# Editing a minibinder against Kazachstania ureidoglycolate lyase

A lone tryptophan, set in a strand just beyond a short helix, marked the binding site on the target, ureidoglycolate lyase from Kazachstania. The binder was an 81-residue minibinder. All structures and binding effects described here were computed, not measured, and should be read as predictions.

Target sequence: MQLVAEYISKESFLPYGWVISPDDEIGQLSKENKPFFRNANQGSAIKISAVSDVQNTSTELVPNLNIFRCFTKGIITSNSELVIDVPALEKHPNSSQTFIPVGVKSIDISHIVVTALPHQLKSNEPDLNTLKAFICRGNQSVTYGKGIWHAPMIAVAMDKNRSYVDFTVLIYEVNDSEHPELNCVEQYYKDPHKILVSKNGGL

Starting binder: MELEYTDDVEENVERVYELMEEYIAEGSEVLRDSDDRDLLRRAMAYVAYHATAEQRARARELLDRFGGYQRYINALRAALR

Here is the predicted structure of the unmutated complex.
């Protein structure tokens, strides 16, 4: 399929999971004309609770914090589209998975999230009619809901000085490095999905 | 509770409405349970992608009858388009 990536929002992503973003949450509170208080740590912090669910439906899985160093797939420039091939989608049937970018400025484009809902009638297939691509900034972590199909994380650069984006990743999984297939279901496409990315979010 | 979908979209959507009516009847604290939140989210995703505009409008009306978790409900409502 060919898709145009759009900037992620909590509302547009909710069918697939959650967006965790301090700037988005603080900005939303300001627009709602709600005062926010330093409500934590005796006034030295603001706590915004329950911004994401974290899911595990299997007694065989344990929580892990992992590091992913994702090498950039290209550079986004002001006047051109970046085309990214997505030859595979994967899911984690019993666990959510959270990706937290590290070391990217809050306003900089950092990563592209490609997701689909599970097919309601065909086992272990994504519903490609729901396939979407999202542009994420360095201040926007995502949680994929359990069983949500997604591309392997895609890092992008805004200039050639960035060759990777690091992520802290939370997932419930089986700790068996010799059998990684126990944690993941994959689908491969001979004709890769193509994601068109521009700084204007396809406007 | 789980919803098992078939190829009959009308029947599936009616089962989603029945779930939502049950949750509304349970009251404002039903979405404190993360399994109930997840089931509602998955049901709204189904309606968003498979239902008619009229069916989505009815789902939005039902969401307006939930008494708690308004930020979550508002996000689901927006996701229905």
């Amino acid at each position: 399929m060919q898709l145009v990536a759009e900037y992620i929002s909590k509302e547009s992503f909710l069918p697939y999971g959650w967006v965790i973003s301090p700037d988005d949450e603080i900005g939303q509170l300001s627009k709602e004309n709600k005062p926010f208080f330093r409500n934590a740590n005796q006034g030295s912090a603001i706590k915004i609770s329950a911004v994401s669910d974290v899911q595990n439906t299997s007694t065989e899985l344990v929580p892990n914090l992992n590091i992913f160093r994702c090498f950039t797939k290209g550079i986004i420039t002001s006047n051109s589209e970046l085309v990214i091939d997505v030859p595979a989608l994967e899911k984690h049937p019993n666990s959510s998975q959270t990706f937290i970018p590290v070391g990217v400025k809050s306003i900089d484009i950092s990563h592209i999230v490609v997701t689909a809902l599970p097919h309601q009638l065909k086992s272990n297939e994504p519903d490609l009619n729901t396939l979407k691509a999202f542009i994420c900034r360095g201040n926007q972590s995502v949680t994929y809901g359990k069983g949500i199909w997604h591309a392997p994380m895609i890092a992008v650069a805004m200039d050639k000085n960035r060759s990777y984006v690091d992520f802290t990743v939370l997932i419930y999984e089986v700790n068996d490095s010799e059998h990684p297939e126990l944690n993941c279901v994959e689908q491969y496409y001979k004709d890769p999905h193509k994601i068109l990315v521009s700084k204007n979010g396809g406007l | 509770m789980e919803l098992e979908y078939t190829d009959d979209v009308e029947e599936n959507v009616e089962r989603v409405y029945e779930l939502m009516e049950e949750y509304i009847a349970e009251g404002s604290e039903v979405l404190r349970d993360s399994d109930d939140r997840d089931l509602l989210r998955r049901a709204m995703a189904y309606v968003a992608y498979h239902a008619t505009a009229e069916q989505r409008a009815r789902a939005r009306e039902l969401l307006d009858r939930f008494g708690g978790y308004q930020r979550y409900i508002n996000a689901l409502r927006a996701a229905l388009r």

Each candidate was made from the reference, the best design up to that point, and compared with it. Edits always refer to binder residues.

## A79M

Owing to A79M, the complex was predicted to strengthen. In helix 4, alanine had only grazed target E11 and P15, whereas methionine packed against target L14 and P15. The longer nonpolar side chain probably covered this hydrophobic patch better, although binder A45 lost its contact with target L117. This candidate became the reference.

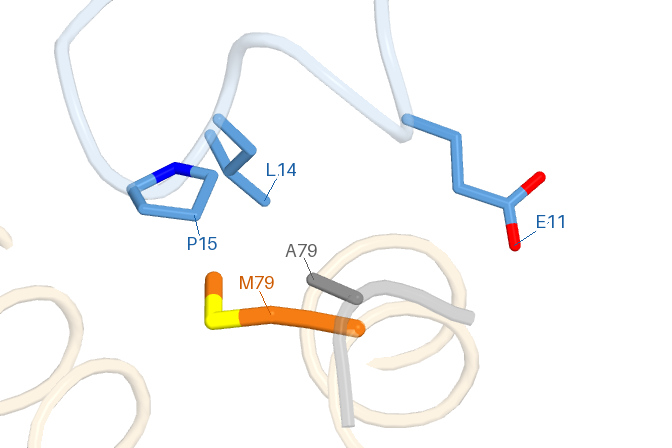
A79M beside target E11, L14 and P15, with the old side chain gray, the new one orange and target residues blue. Only one of the repeated predictions is pictured each time, with dashes for its possible hydrogen bonds; the text counts only contacts that most of the models share.

## Y5T

For predicted binding, Y5T was detrimental. The loop tyrosine had rested against target Q120, and threonine hydrogen-bonded to it instead. That bond apparently did not make up for the ring's broad surface, and Y5 stayed.

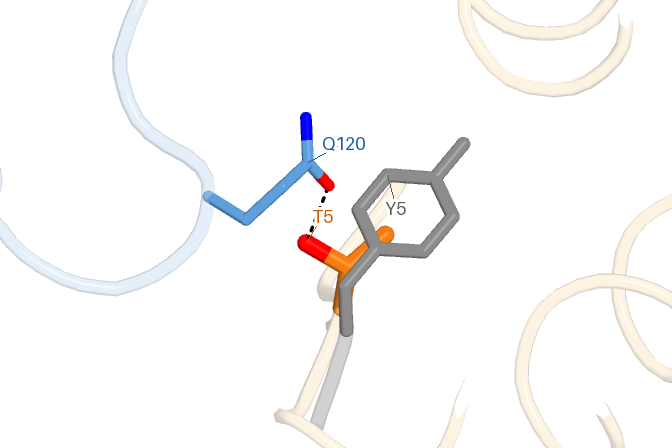
Y5T beside target Q120.

## R42K+A45I+Y49F

The R42K+A45I+Y49F variant was predicted to bind far less strongly than the reference and was dropped. In helix 2, R42 had sat near the like-charged target K146, A45 against target P15, and Y49 against target P15, L117 and T130, with a hydrogen bond to target Y16. The variant could not be placed reliably, so its contacts offered no way to divide the blame.

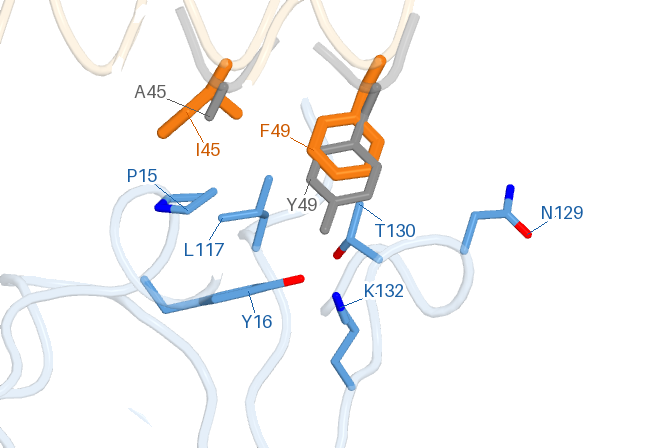
Y49F and A45I with target P15, Y16, L117 and T130.

## R41K+R71Y+L76M

With R41K+R71Y+L76M, modelled binding deteriorated. In helix 2, lysine kept arginine's packing on target L14 and W18 and its hydrogen bond to the L14 backbone, but lost the bond to the P15 backbone. In helix 4, Y71 gave up a salt bridge to target E25 while bonding to target K10 and touching F36, and M76 only brushed target L14, where leucine had packed. Any of these changes could have mattered, and none was kept.

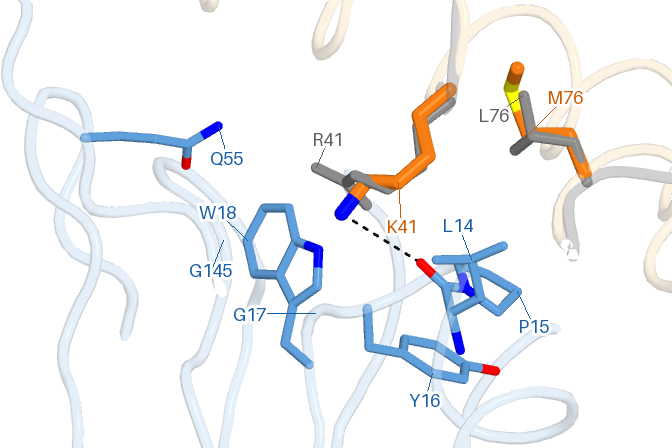
R41K and L76M with target L14, P15 and W18.

## R41N

In the R41N variant, the predicted interaction was greatly weakened. No dependable binding arrangement emerged. Asparagine was probably too short to replace arginine's reach to the backbone of target L14 and P15 or its packing on W18, and R41 remained.

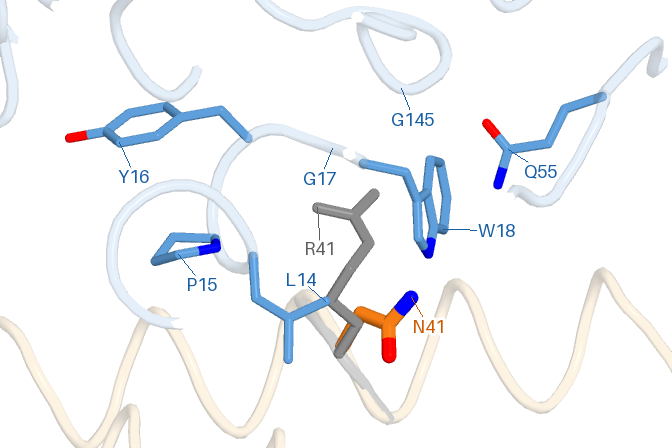
R41N laid onto the earlier design's pose, near target L14, P15 and W18.

## A45L

Owing to A45L, the complex was predicted to weaken sharply. Alanine had lain directly against target P15, and with leucine the binder's placement became uncertain. A bulkier side chain likely did not fit, consistent with the earlier candidate containing A45I. Alanine was retained.

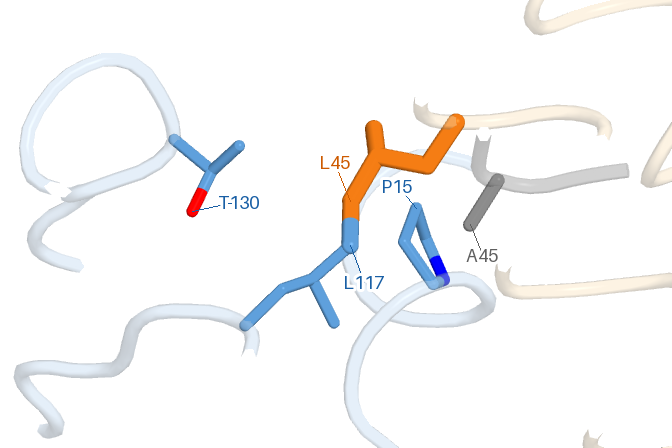
A45L with target P15, L117 and T130.

## R37E+Y49F+L76M

For computed binding, R37E+Y49F+L76M was highly detrimental, and the reference stood. Reversing the charge at position 37 in helix 2 removed a salt bridge to target D53. F49 packed on target P15, Y16, L117, T130 and K132 but lacked the hydrogen bond to Y16. M76 still met target L14, and binder H50 gained a hydrogen bond to target D127. The lost polar links were plausible causes, though this candidate did not separate them.

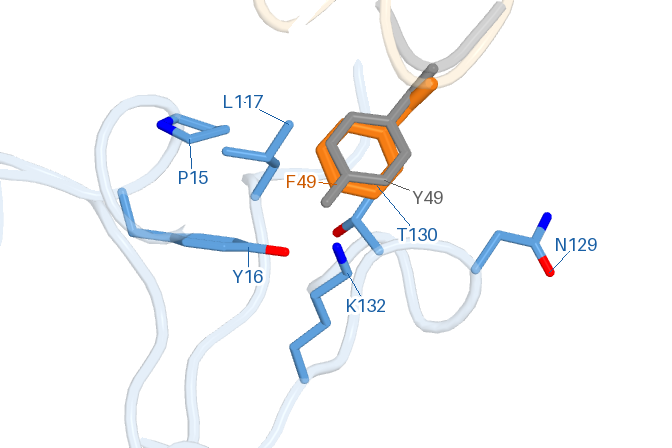
Y49F among target P15, Y16, L117, T130 and K132.

## Y5L+R71K+L76W

The Y5L+R71K+L76W variant was expected to bind less strongly than the reference and was set aside. L5 maintained the packing on target Q120, while K71 exchanged the salt bridge with target E25 for a hydrogen bond to the target A50 backbone. W76 scarcely met target L14, and binder R41 lost both its packing and its hydrogen bond there. The large ring may have disturbed that patch, but it was not tested alone.

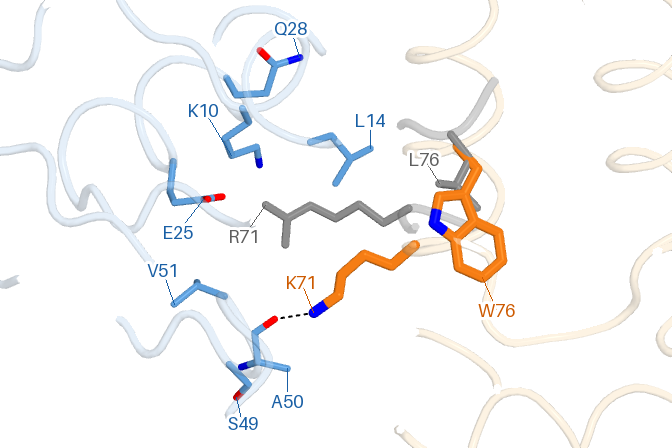
R71K and L76W with target L14, E25 and A50.

## H50Y

With H50Y, predicted binding improved greatly. The histidine in helix 2 had hardly reached target D127, whereas tyrosine hydrogen-bonded to target D127 and N129. Its longer reach presumably brought a hydroxyl within range of these polar residues. Binder R71 also gained a bond to the target S49 backbone, and this candidate became the reference.

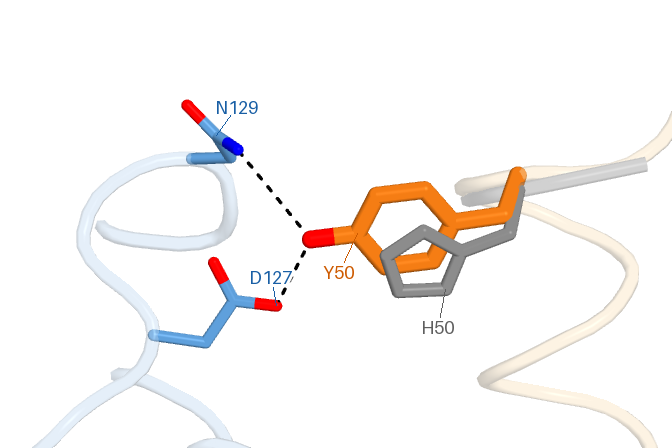
H50Y beside target D127 and N129.

## D7K+R37K+R41M

In the D7K+R37K+R41M variant, the modelled interaction was severely weakened, and the edits were discarded. D7 had only skimmed target L121, R37 had paired with target D53, and R41 had bonded to the target backbone at L14 and P15. The new contacts could not be established with confidence. Methionine's side chain cannot donate such bonds, making R41M a likely contributor in light of R41N.

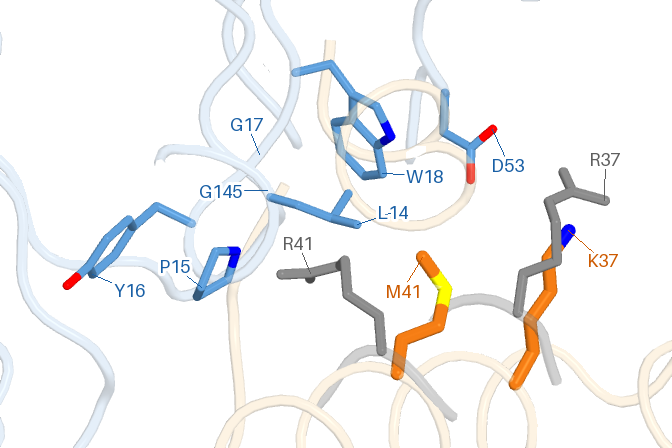
R41M and R37K laid onto the earlier design's pose, near target L14, P15, W18 and D53.

## Y50N

Owing to Y50N, the complex was predicted to weaken. Asparagine lost the hydrogen bonds to target D127 and N129 and found no lasting partner, although binder Y49 gained packing on target P15. Polarity without length appeared insufficient, and Y50 stayed.

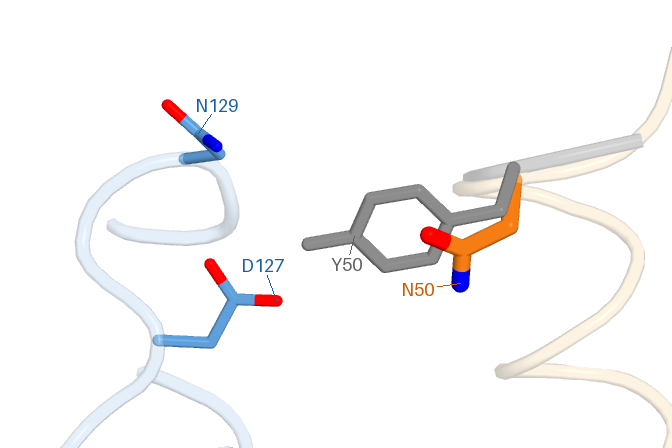
Y50N beside target D127 and N129.

## D7E+Y72L+A75L

For predicted binding, D7E+Y72L+A75L was beneficial. In the loop, the longer E7 packed on target L121, which aspartate had only grazed. In helix 4, position 75 went from brushing target L14 to packing on target E11, while position 72 had no stable target contact before or after. Binder Y49 added packing on target P15 and Y16, and binder R71 traded its bond to target S49 for packing on V51. Closer packing may explain the gain, but no single edit could be credited. All three entered the reference.

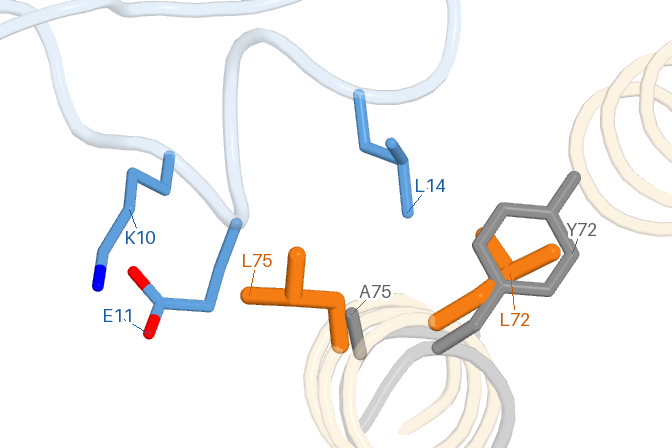
A75L and Y72L with target K10, E11 and L14.

## Y49F

The Y49F variant was predicted to bind far less strongly than the reference and was not kept. Phenylalanine lay against target Y16, T130 and K132, but lost the hydrogen bond to Y16 and the packing on P15 and L117. Since only a hydroxyl was removed, that group probably both supplied the bond and positioned the ring.

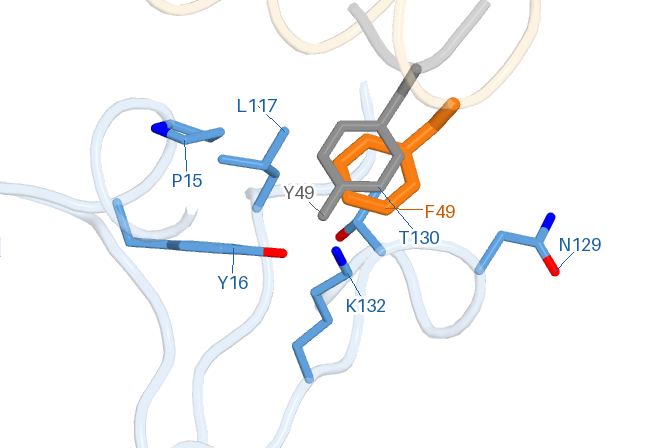
Y49F with target P15, Y16, L117, T130 and K132.

## Y5H+R71K+A78L

With Y5H+R71K+A78L, computed binding deteriorated markedly, leaving the reference unchanged. The binder shifted: H5 lost target Q120, K71 lost target E25 and V51, and position 78 in helix 4 moved from target E11 to F36. Binder L75 also left target E11. New contacts from binder N12, R42 and Y46 to target Q120, K146 and L117, respectively, apparently did not compensate.

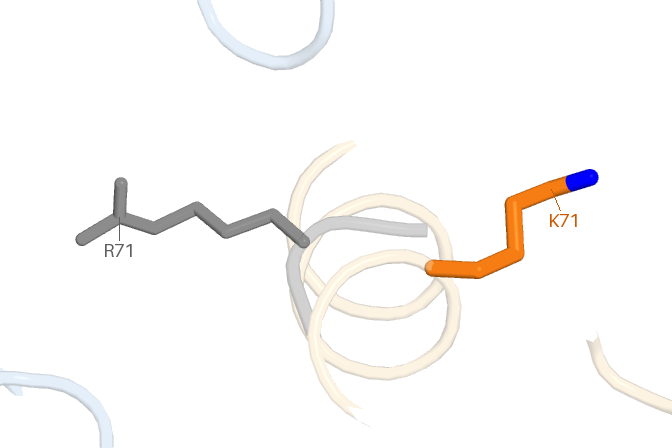
R71K, with the old binder laid onto the new pose and no target residue close enough to draw.

## Y49L

In the Y49L variant, the predicted interaction was greatly weakened. Leucine made only glancing contact with target L117 and T130, losing tyrosine's hold on target P15 and Y16. Binder Y50 also lost its bond to target N129, while binder R71 gained one to the target A50 backbone. As with phenylalanine, hydrophobicity alone seemed inadequate, and Y49 was retained.

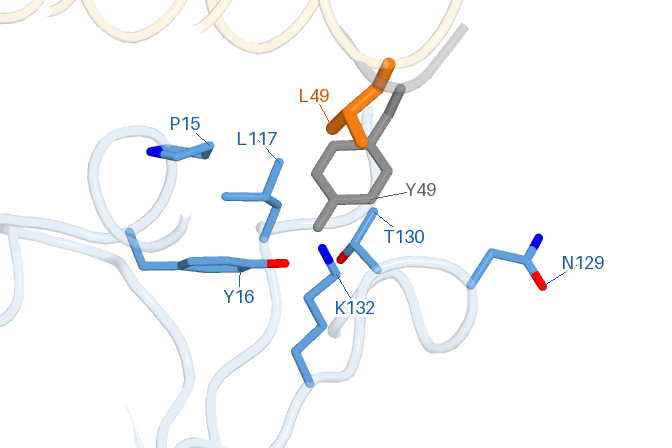
Y49L with target P15, Y16, L117 and T130.

## A79M+H50Y+D7E+Y72L+A75L

The best design overall carried A79M+H50Y+D7E+Y72L+A75L. It was predicted to bind far better than the starting design, with a confidently modelled interface.

Final binder: MELEYTEDVEENVERVYELMEEYIAEGSEVLRDSDDRDLLRRAMAYVAYYATAEQRARARELLDRFGGYQRLINLLRAMLR

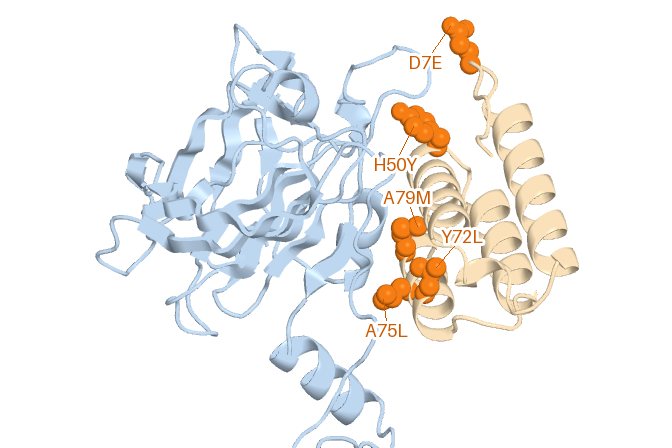
The final complex, with the target pale blue, the binder pale orange and side chains that differ from the start as orange spheres.

## What the predictions favored

Helix 2 carried much of the interface. The predictions favored arginine at binder position 41, against target W18 and the L14 and P15 backbone, and a small alanine at 45, against target P15. They also favored tyrosines at 49 and 50, the first bonding to target Y16 and the second to target D127 and N129.

Elsewhere, they favored methionine at 79 over target L14 and P15, and tyrosine at 5 against target Q120. Binder E7, L72 and L75 were supported only as a group. Keeping binder L76 on target L14, and the salt bridges from binder R37 and R71 to target D53 and E25, also rested on combined edits. Binder D38, paired with target Q55 and K146, was never varied.

The changes to avoid, according to the predictions, were adding bulk at 45, removing the hydroxyl at 49, and shortening the side chains at 5, 41 or 50.